The target was a response regulator receiver from Cupriavidus, possibly one domain of a larger protein. The binder was a nanobody of 118 residues.

Target sequence: MSHRTQLHDLTVYILEHAGPIRTRQLRLLKAVTGMQVVGAGTDAEADLPVLEALRPDIVLVGLRTGQSLRHVRLLTVKLPESTLIVLSNSGSALMRKACLRAGGSYCFDKTLEVDKLRTALLEISGTAPRSSEP

Starting nanobody: QVQLVESGGGLVQAGGSLRLSCAASGSDFSLYWMGWYRQAPGKQRDFLAVIIDSGKTNYADSVKGRFTISRDNAKNTAYLQMNSLKVEDTAVYYCAARLSSRRRDIYWGQGTQVTVSS

This is the structural model for those sequences.
């Protein structure tokens, strides 16, 4: 194997409609060792061709207030290898259960639970397999 | 294995334009997605743009509308056309590539300096 099979960053794609929140998420990801952003956008369906080609390890799926979980279900089917971190404007137990049932691996309030998001990213980074994954 | 060499960096006046090139060798370029990143002194590396093997693109908000990524598979080269340059665009610019069939194993070029003067 070549030198490129050494430890490499996990890849992250961000889907977040609100510009300031997306900027904050980008700043957070830059601070986490072992993460490399490979794309950002606002709409899972519009970005699907790029998402399917990139096959990121992690997708941050930002939901607008009142948005259905249809995009979480779509990404679960289309990106079965990706860890989906769902970020919503609601911290309710009902929302958390619905996100997880739709296929999200994690579900956090995008403004009130930034520390939990950071912890989850660090945990994922610390347990990630070495690069060379087919 | 793919090797990447950036070129086209330099000093440019604010409001000006610059075109970066990323020449790829050692592998079939058409099998890769390509990306551009930049890193300013004291800052972390920023994602700018990606172009996948089909030619579809994605851009960071900070450069959307000003920068255009493209590729020429016949020349094994990716490009970043940068228009309406700002002093804030001053950075080392890096080309990146990964086999479309892989999830990781990103290859990086050496970087090319872009300096935008006011």
């Amino acid at each position: 194997m070549s030198h490129r099979t050494q430890l490499h960053d996990l890849t992250v794609y961000i889907l977040e409609h609100a510009g300031p929140i997306r900027t904050r998420q980008l700043r957070l990801l830059k601070a986490v060792t072992g993460m490399q952003v490979v794309g950002a956008g606002t709409d899972a369906e519009a970005d699907l061709p790029v998402l399917e080609a990139l096959r990121p390890d992690i997708v941050l799926v930002g939901l607008r207030t009142g948005q259905s979980l249809r995009h979480v279900r779509l990404l679960t089917v289309k990106l079965p290898e990706s860890t989906l971190i769902v970020l919503s404007n609601s911290g309710s137990a009902l929302m958390r259960k619905a996100c997880l049932r739709a296929g999200g691996s994690y579900c956090f309030d995008k403004t009130l639970e930034v520390d939990k998001l950071r912890t989850a990213l660090l945990e994922i980074s610390g347990t990630a397999p070495r690069s060379s994954e087919p | 294995q793919v090797q990447l060499v950036e070129s086209g960096g330099g000093l440019v006046q604010a409001g000006g334009s610059l075109r970066l090139s990323c020449a790829a060798s050692g592998s079939d370029f058409s099998l890769y997605w390509m990306g551009w990143y930049r890193q300013a002194p004291g800052k972390q590396r920023d994602f700018l743009a990606v172009i996948i093997d089909s030619g579809k693109t994605n851009y960071a908000d900070s450069v959307k509308g000003r920068f255009t990524i493209s590729r020429d598979n016949a020349k094994n080269t990716a490009y970043l056309q940068m228009n309406s340059l700002k002093v804030e665009d001053t950075a080392v610019y890096y080309c990146a590539a990964r086999l479309s069939s892989r999830r990781r194993d990103i290859y990086w070029g050496q970087g090319t300096q872009v300096t935008v003067s006011s």

The site on the target combined an extended stretch from Gln36 to Ala40, a helix bearing Pro49, Val50, Ala53 and Leu54, and polar loops carrying Arg55, Asp57 and Glu81. The nanobody met it with its three binding loops, CDR1 to CDR3, and part of its framework. Residues are numbered sequentially along each chain, without an antibody numbering scheme. Every structure, and every verdict on whether binding rose, fell or held, was computed rather than measured.

## Round 1: position 58

The first edit, p.Asn58Phe, replaced a CDR2 asparagine that hydrogen-bonded to target Tyr13 and the backbone of target Ala40. Against the starting design, it likely lost heavily on binding. The variant could not be placed reliably on the target. A phenyl ring cannot reproduce the amide's hydrogen bonds and may also have been too bulky.

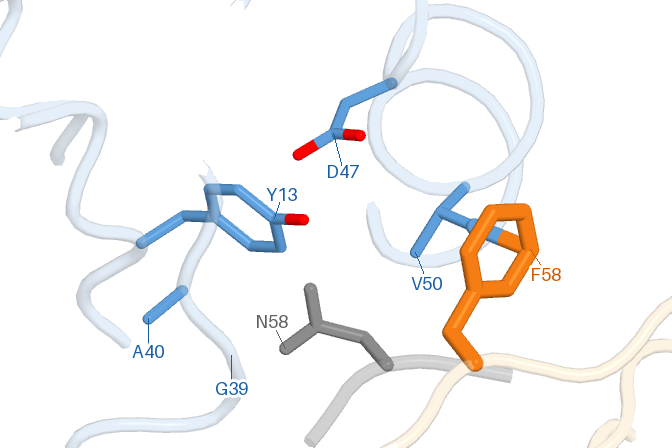
p.Asn58Phe near target Tyr13, Gly39 and Ala40, with the old side chain gray, the new one orange and target residues blue. Each close-up shows one of several predicted models, with close polar atoms joined by dashes; some don't hold up in repeat predictions, and the text doesn't count them.

## Round 2: positions 98 and 107

In CDR3, p.Arg98Leu/p.Tyr107Val changed an arginine bonded to the backbone of target Leu54 and a tyrosine with no lasting target contact. When the pair entered the starting design, predicted binding declined. Leu98 only grazed target Leu54, Val107 made no lasting contact, and other interface contacts rearranged. The cost could not be assigned to either edit alone.

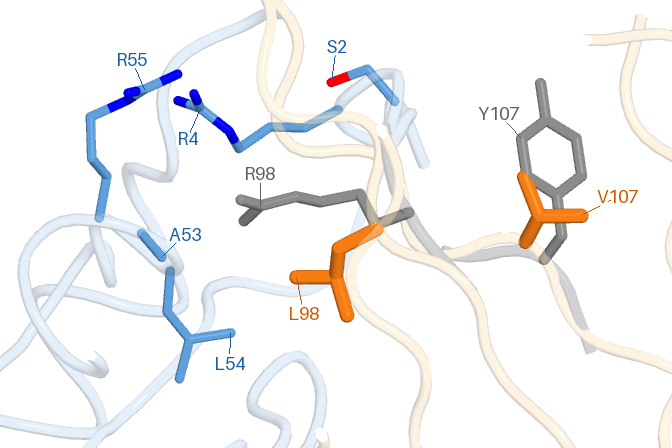
p.Arg98Leu/p.Tyr107Val, shown with target Arg4, Ala53, Leu54 and Arg55.

## Round 3: position 103

CDR3's Arg103 formed a salt bridge with target Asp57 and hydrogen bonds to the backbone of target Arg55, Pro56 and Glu81. The p.Arg103Phe edit hurt predicted binding. Phe103 merely rested against Asp57, and although binder Arg98 took over the salt bridge, it gave up its bond to target Leu54. A neutral ring probably suited this acidic, polar patch poorly.

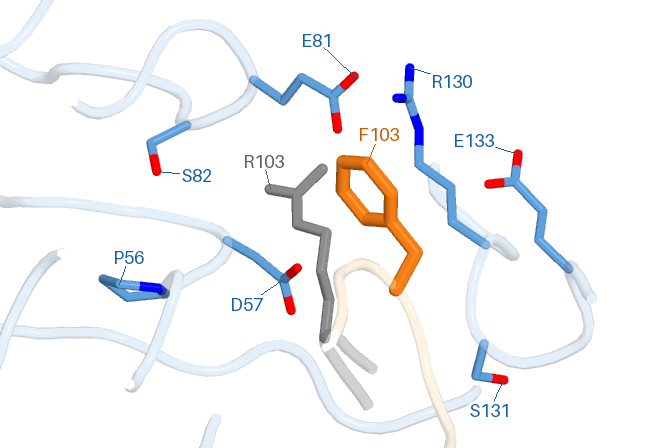
p.Arg103Phe beside target Pro56, Asp57 and Glu81.

## Round 4: position 106

The p.Ile106Leu edit altered a CDR3 side chain lying against target Gln36. In the model, it appeared to leave the nanobody better at binding, and it was carried forward. Leu106 touched the same glutamine, while binder Arg103 lost its bond to target Pro56, so the contacts did not explain the gain. Leucine branches farther from the backbone than isoleucine and may simply have fitted more comfortably.

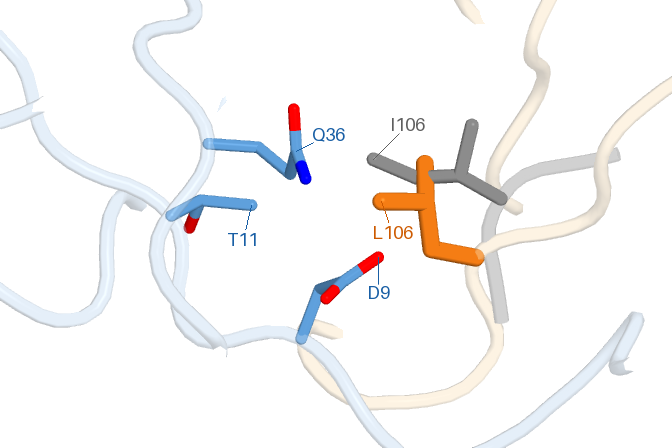
p.Ile106Leu with target Asp9, Thr11 and Gln36.

## Round 5: positions 52 and 98

Next came p.Ile52Val/p.Arg98Tyr. CDR2's Ile52 nestled against target Val50, Ala53 and Leu54, while binder Arg98 bonded to the Leu54 backbone. Against the best design so far, the pair likely lost by a wide margin on binding. No dependable complex emerged. Shortening Ile52 may have loosened its hydrophobic fit, or the tyrosine may have crowded the helix end, but neither was tested alone.

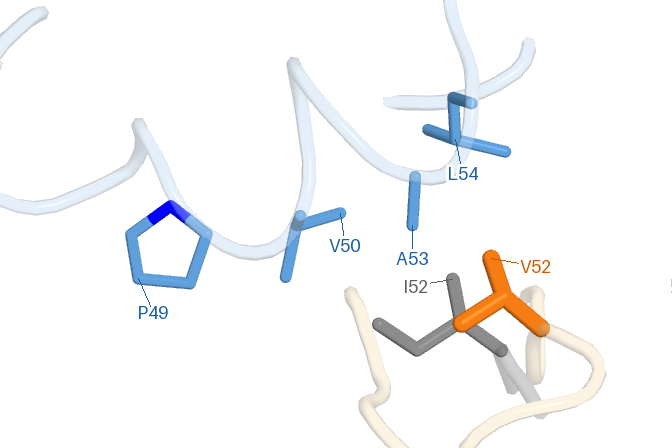
p.Ile52Val facing target Pro49, Val50, Ala53 and Leu54.

## Round 6: position 98

The p.Arg98Gln edit put a neutral amide in place of the arginine bonded to target Leu54. When it was introduced into the best design so far, predicted binding held about steady, and it was not kept. Gln98 had no persistent target contact, suggesting that the arginine's charge and hydrogen bond contributed little overall.

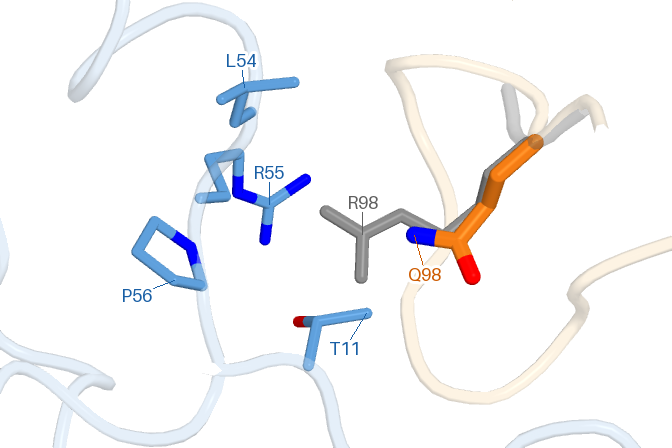
p.Arg98Gln near target Thr11, Leu54, Arg55 and Pro56.

## Round 7: position 107

Binder Tyr107 still had no lasting contact with the target when p.Tyr107Arg was tried. The edit hurt predicted binding severely. Arg107 made no lasting contact either, and binder Asn58 slipped off target Gly39 while binder Arg103 regained its bond to target Pro56. These small shifts did not explain the loss. The tyrosine may have supported the shape of CDR3.

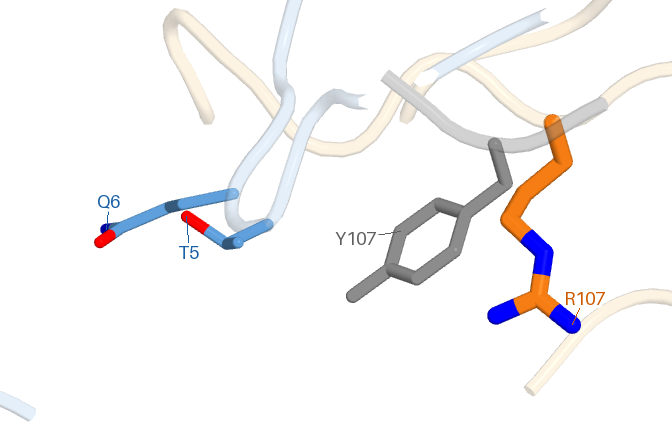
p.Tyr107Arg with target Thr5 and Gln6.

## Round 8: positions 98 and 105

The pair p.Arg98Gln/p.Asp105Glu replaced the arginine bonded to target Leu54 and a CDR3 aspartate with no regular target contact. In the model, the nanobody appeared better at binding, and both edits joined Leu106 in the best design so far. Gln98 brushed target Leu54, and Glu105 just reached target Leu7. Since p.Arg98Gln alone had tied, the longer acidic side chain probably supplied the gain, alone or together with Gln98, though such faint contacts did not show how.

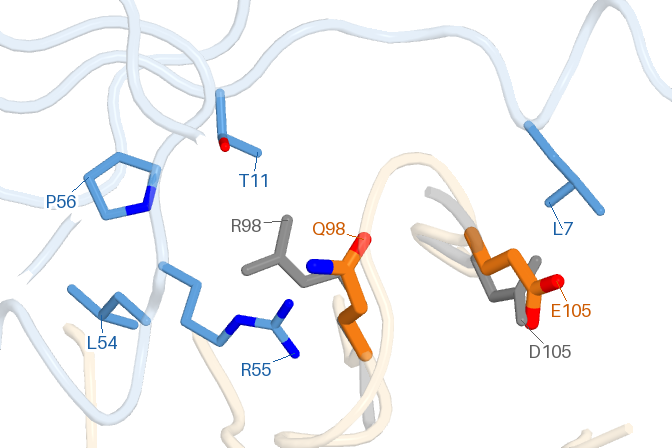
p.Arg98Gln/p.Asp105Glu with target Leu7, Thr11, Leu54 and Arg55.

## Round 9: position 52

The p.Ile52Tyr edit put an aromatic ring where isoleucine met target Val50, Ala53 and Leu54. Against the best design so far, it likely lost badly on binding. The model found no trustworthy binding arrangement, perhaps because the ring was too large to sit against the helix.

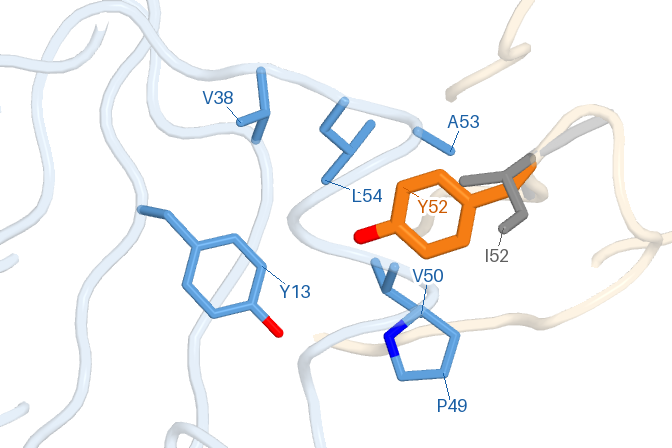
p.Ile52Tyr laid onto the earlier design's pose, near target Val50, Ala53 and Leu54.

## Round 10: position 58

Binder Asn58, touching target Gly39 and bonded to Tyr13 and Ala40, was shortened by p.Asn58Ser. With this edit in the best design so far, predicted binding declined. Ser58 kept only the bond to the Ala40 backbone. Together with the phenylalanine result, this suggested that the position needed both polarity and enough reach to engage Tyr13.

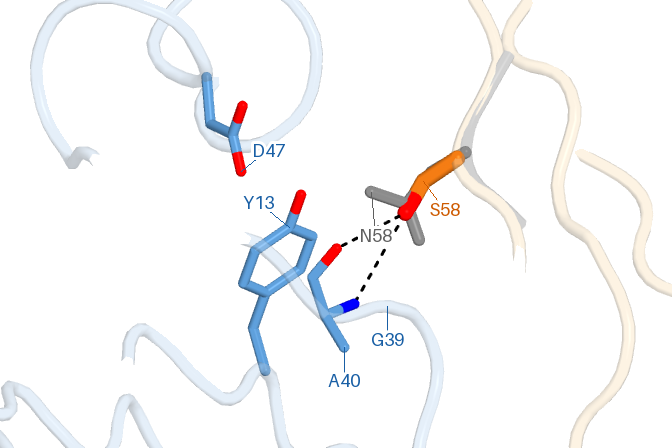
p.Asn58Ser beside target Tyr13, Gly39 and Ala40.

## Round 11: position 52

With p.Ile52Met, a flexible, unbranched chain replaced the isoleucine lying on target Val50, Ala53 and Leu54. The edit hurt predicted binding greatly, and the variant's placement was uncertain. Methionine is also hydrophobic, so isoleucine's particular shape probably mattered, consistent with the other variants at this position.

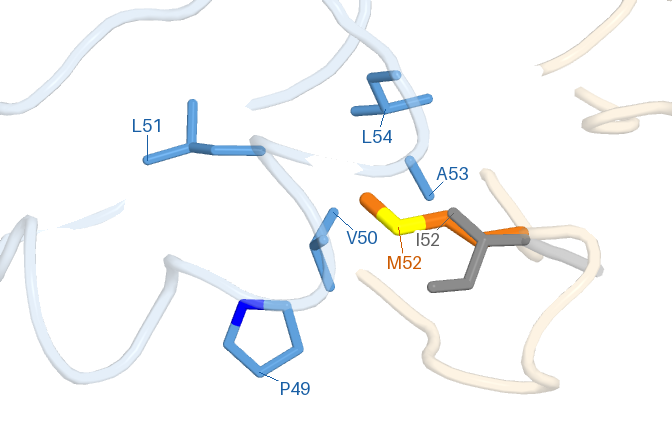
p.Ile52Met laid onto the earlier design's pose, near target Pro49, Val50, Ala53 and Leu54.

## Round 12: position 106

The p.Leu106Val edit shortened the side chain resting on target Gln36. In the model, it appeared to leave the nanobody far worse at binding, with no reliable complex. Valine branches next to the backbone like the original isoleucine but is smaller, so it may have lacked the reach to cover Gln36.

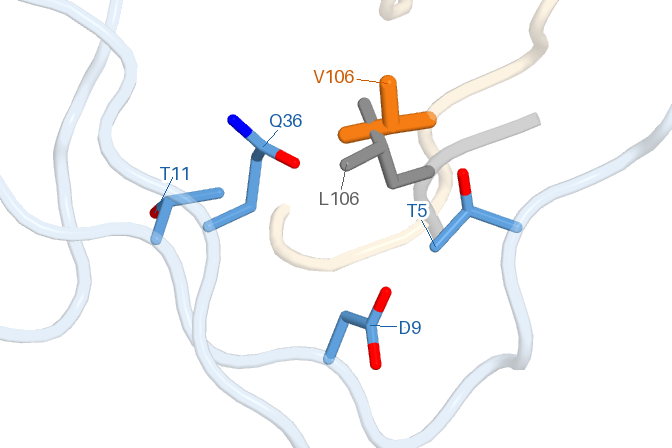
p.Leu106Val with target Asp9, Thr11 and Gln36.

## Round 13: positions 50 and 106

The pair p.Val50Ala/p.Leu106Arg changed binder Val50, which touched target Leu54 from CDR2, and binder Leu106, which touched target Gln36. Against the best design so far, it likely lost heavily on binding. Its position on the target could not be settled. Alanine may have left a gap, or arginine may have placed charge in a snug space, but their effects could not be separated.

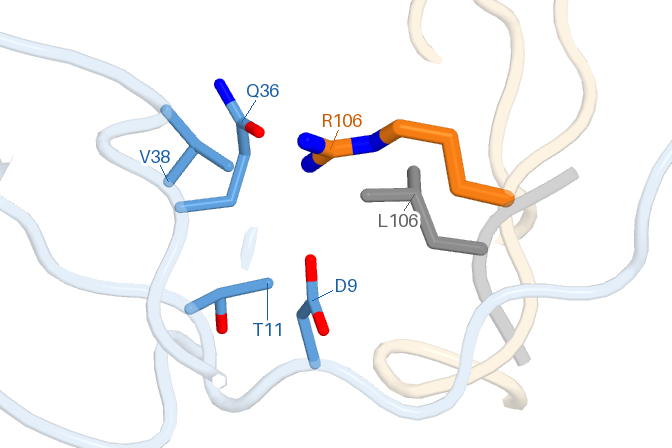
p.Leu106Arg near target Thr11, Gln36 and Val38.

## Round 14: position 103

Before p.Arg103Tyr, binder Arg103 lay against target Arg55 and formed salt bridges with target Asp57 and Glu81. When the edit entered the best design so far, predicted binding declined sharply. Tyr103 touched Pro56, Asp57 and Glu81 but could not pair with their acidic groups as arginine had. As with phenylalanine, losing the positive charge was the likely cause.

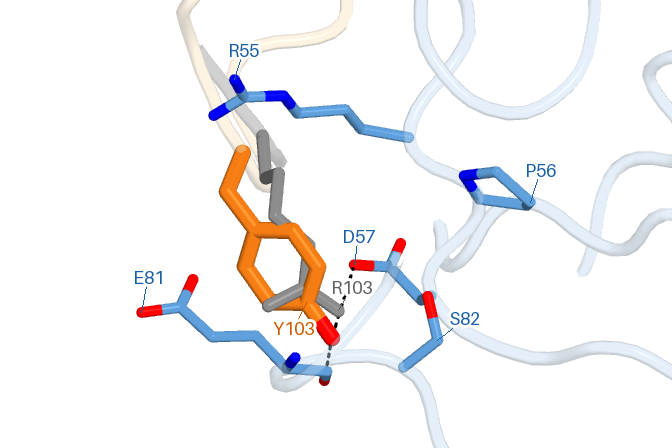
p.Arg103Tyr among target Arg55, Pro56, Asp57 and Glu81.

## Round 15: position 33

In CDR1, p.Trp33His replaced a large ring lying against target Val38 and Leu54. The edit helped predicted binding and was kept. His33 touched target Ala53 and Leu54 and hydrogen-bonded to the Ala53 backbone. The nanobody also shifted: its Gln98 now bonded to the backbone of target Leu54, and its Tyr37 traded a bond to target Val37 for contact with Gln36. Binder Arg103 lost its salt bridge to target Asp57. The smaller, polar ring probably allowed a better fit at the helix end.

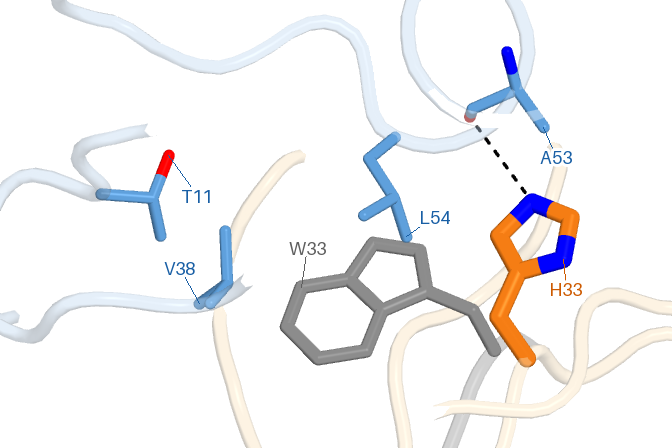
p.Trp33His with target Thr11, Val38, Ala53 and Leu54.

## What the predictions favored

The best design overall carried p.Trp33His/p.Arg98Gln/p.Asp105Glu/p.Ile106Leu. It was predicted to bind far better than the start, with a confidently modelled interface.

Final nanobody: QVQLVESGGGLVQAGGSLRLSCAASGSDFSLYHMGWYRQAPGKQRDFLAVIIDSGKTNYADSVKGRFTISRDNAKNTAYLQMNSLKVEDTAVYYCAAQLSSRRRELYWGQGTQVTVSS

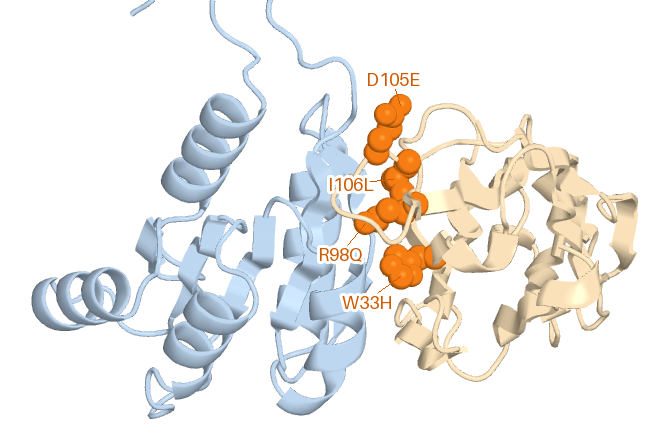
The whole final complex, with the target pale blue, the binder pale orange and side chains that differ from the start as orange spheres.

At the target helix, the predictions favored compact hydrophobic side chains, Val50 and Ile52 in the binder, with His33 and Gln98 bonding to the backbone of target Ala53 and Leu54. Along the extended stretch, they favored binder Asn58 linking target Tyr13 and Ala40, and binder Leu106 covering target Thr11 and Gln36.

The acidic patch at target Asp57 and Glu81 appeared to want positive charge. Binder Arg104 supplied those salt bridges in the final model, while binder Arg103 bonded through its backbone to target Arg55, and binder Glu105 reached target His8. The framework contacts of Phe47 with target Val37 to Gly39, Asp46 with target Lys30, and Asp61 with target Arg22 persisted but were never tested.

The predictions argued against aromatic rings at binder positions 52, 58 and 103, methionine at 52, shorter side chains at 58 and 106, and arginine at 107, even though that position made no lasting contact with the target.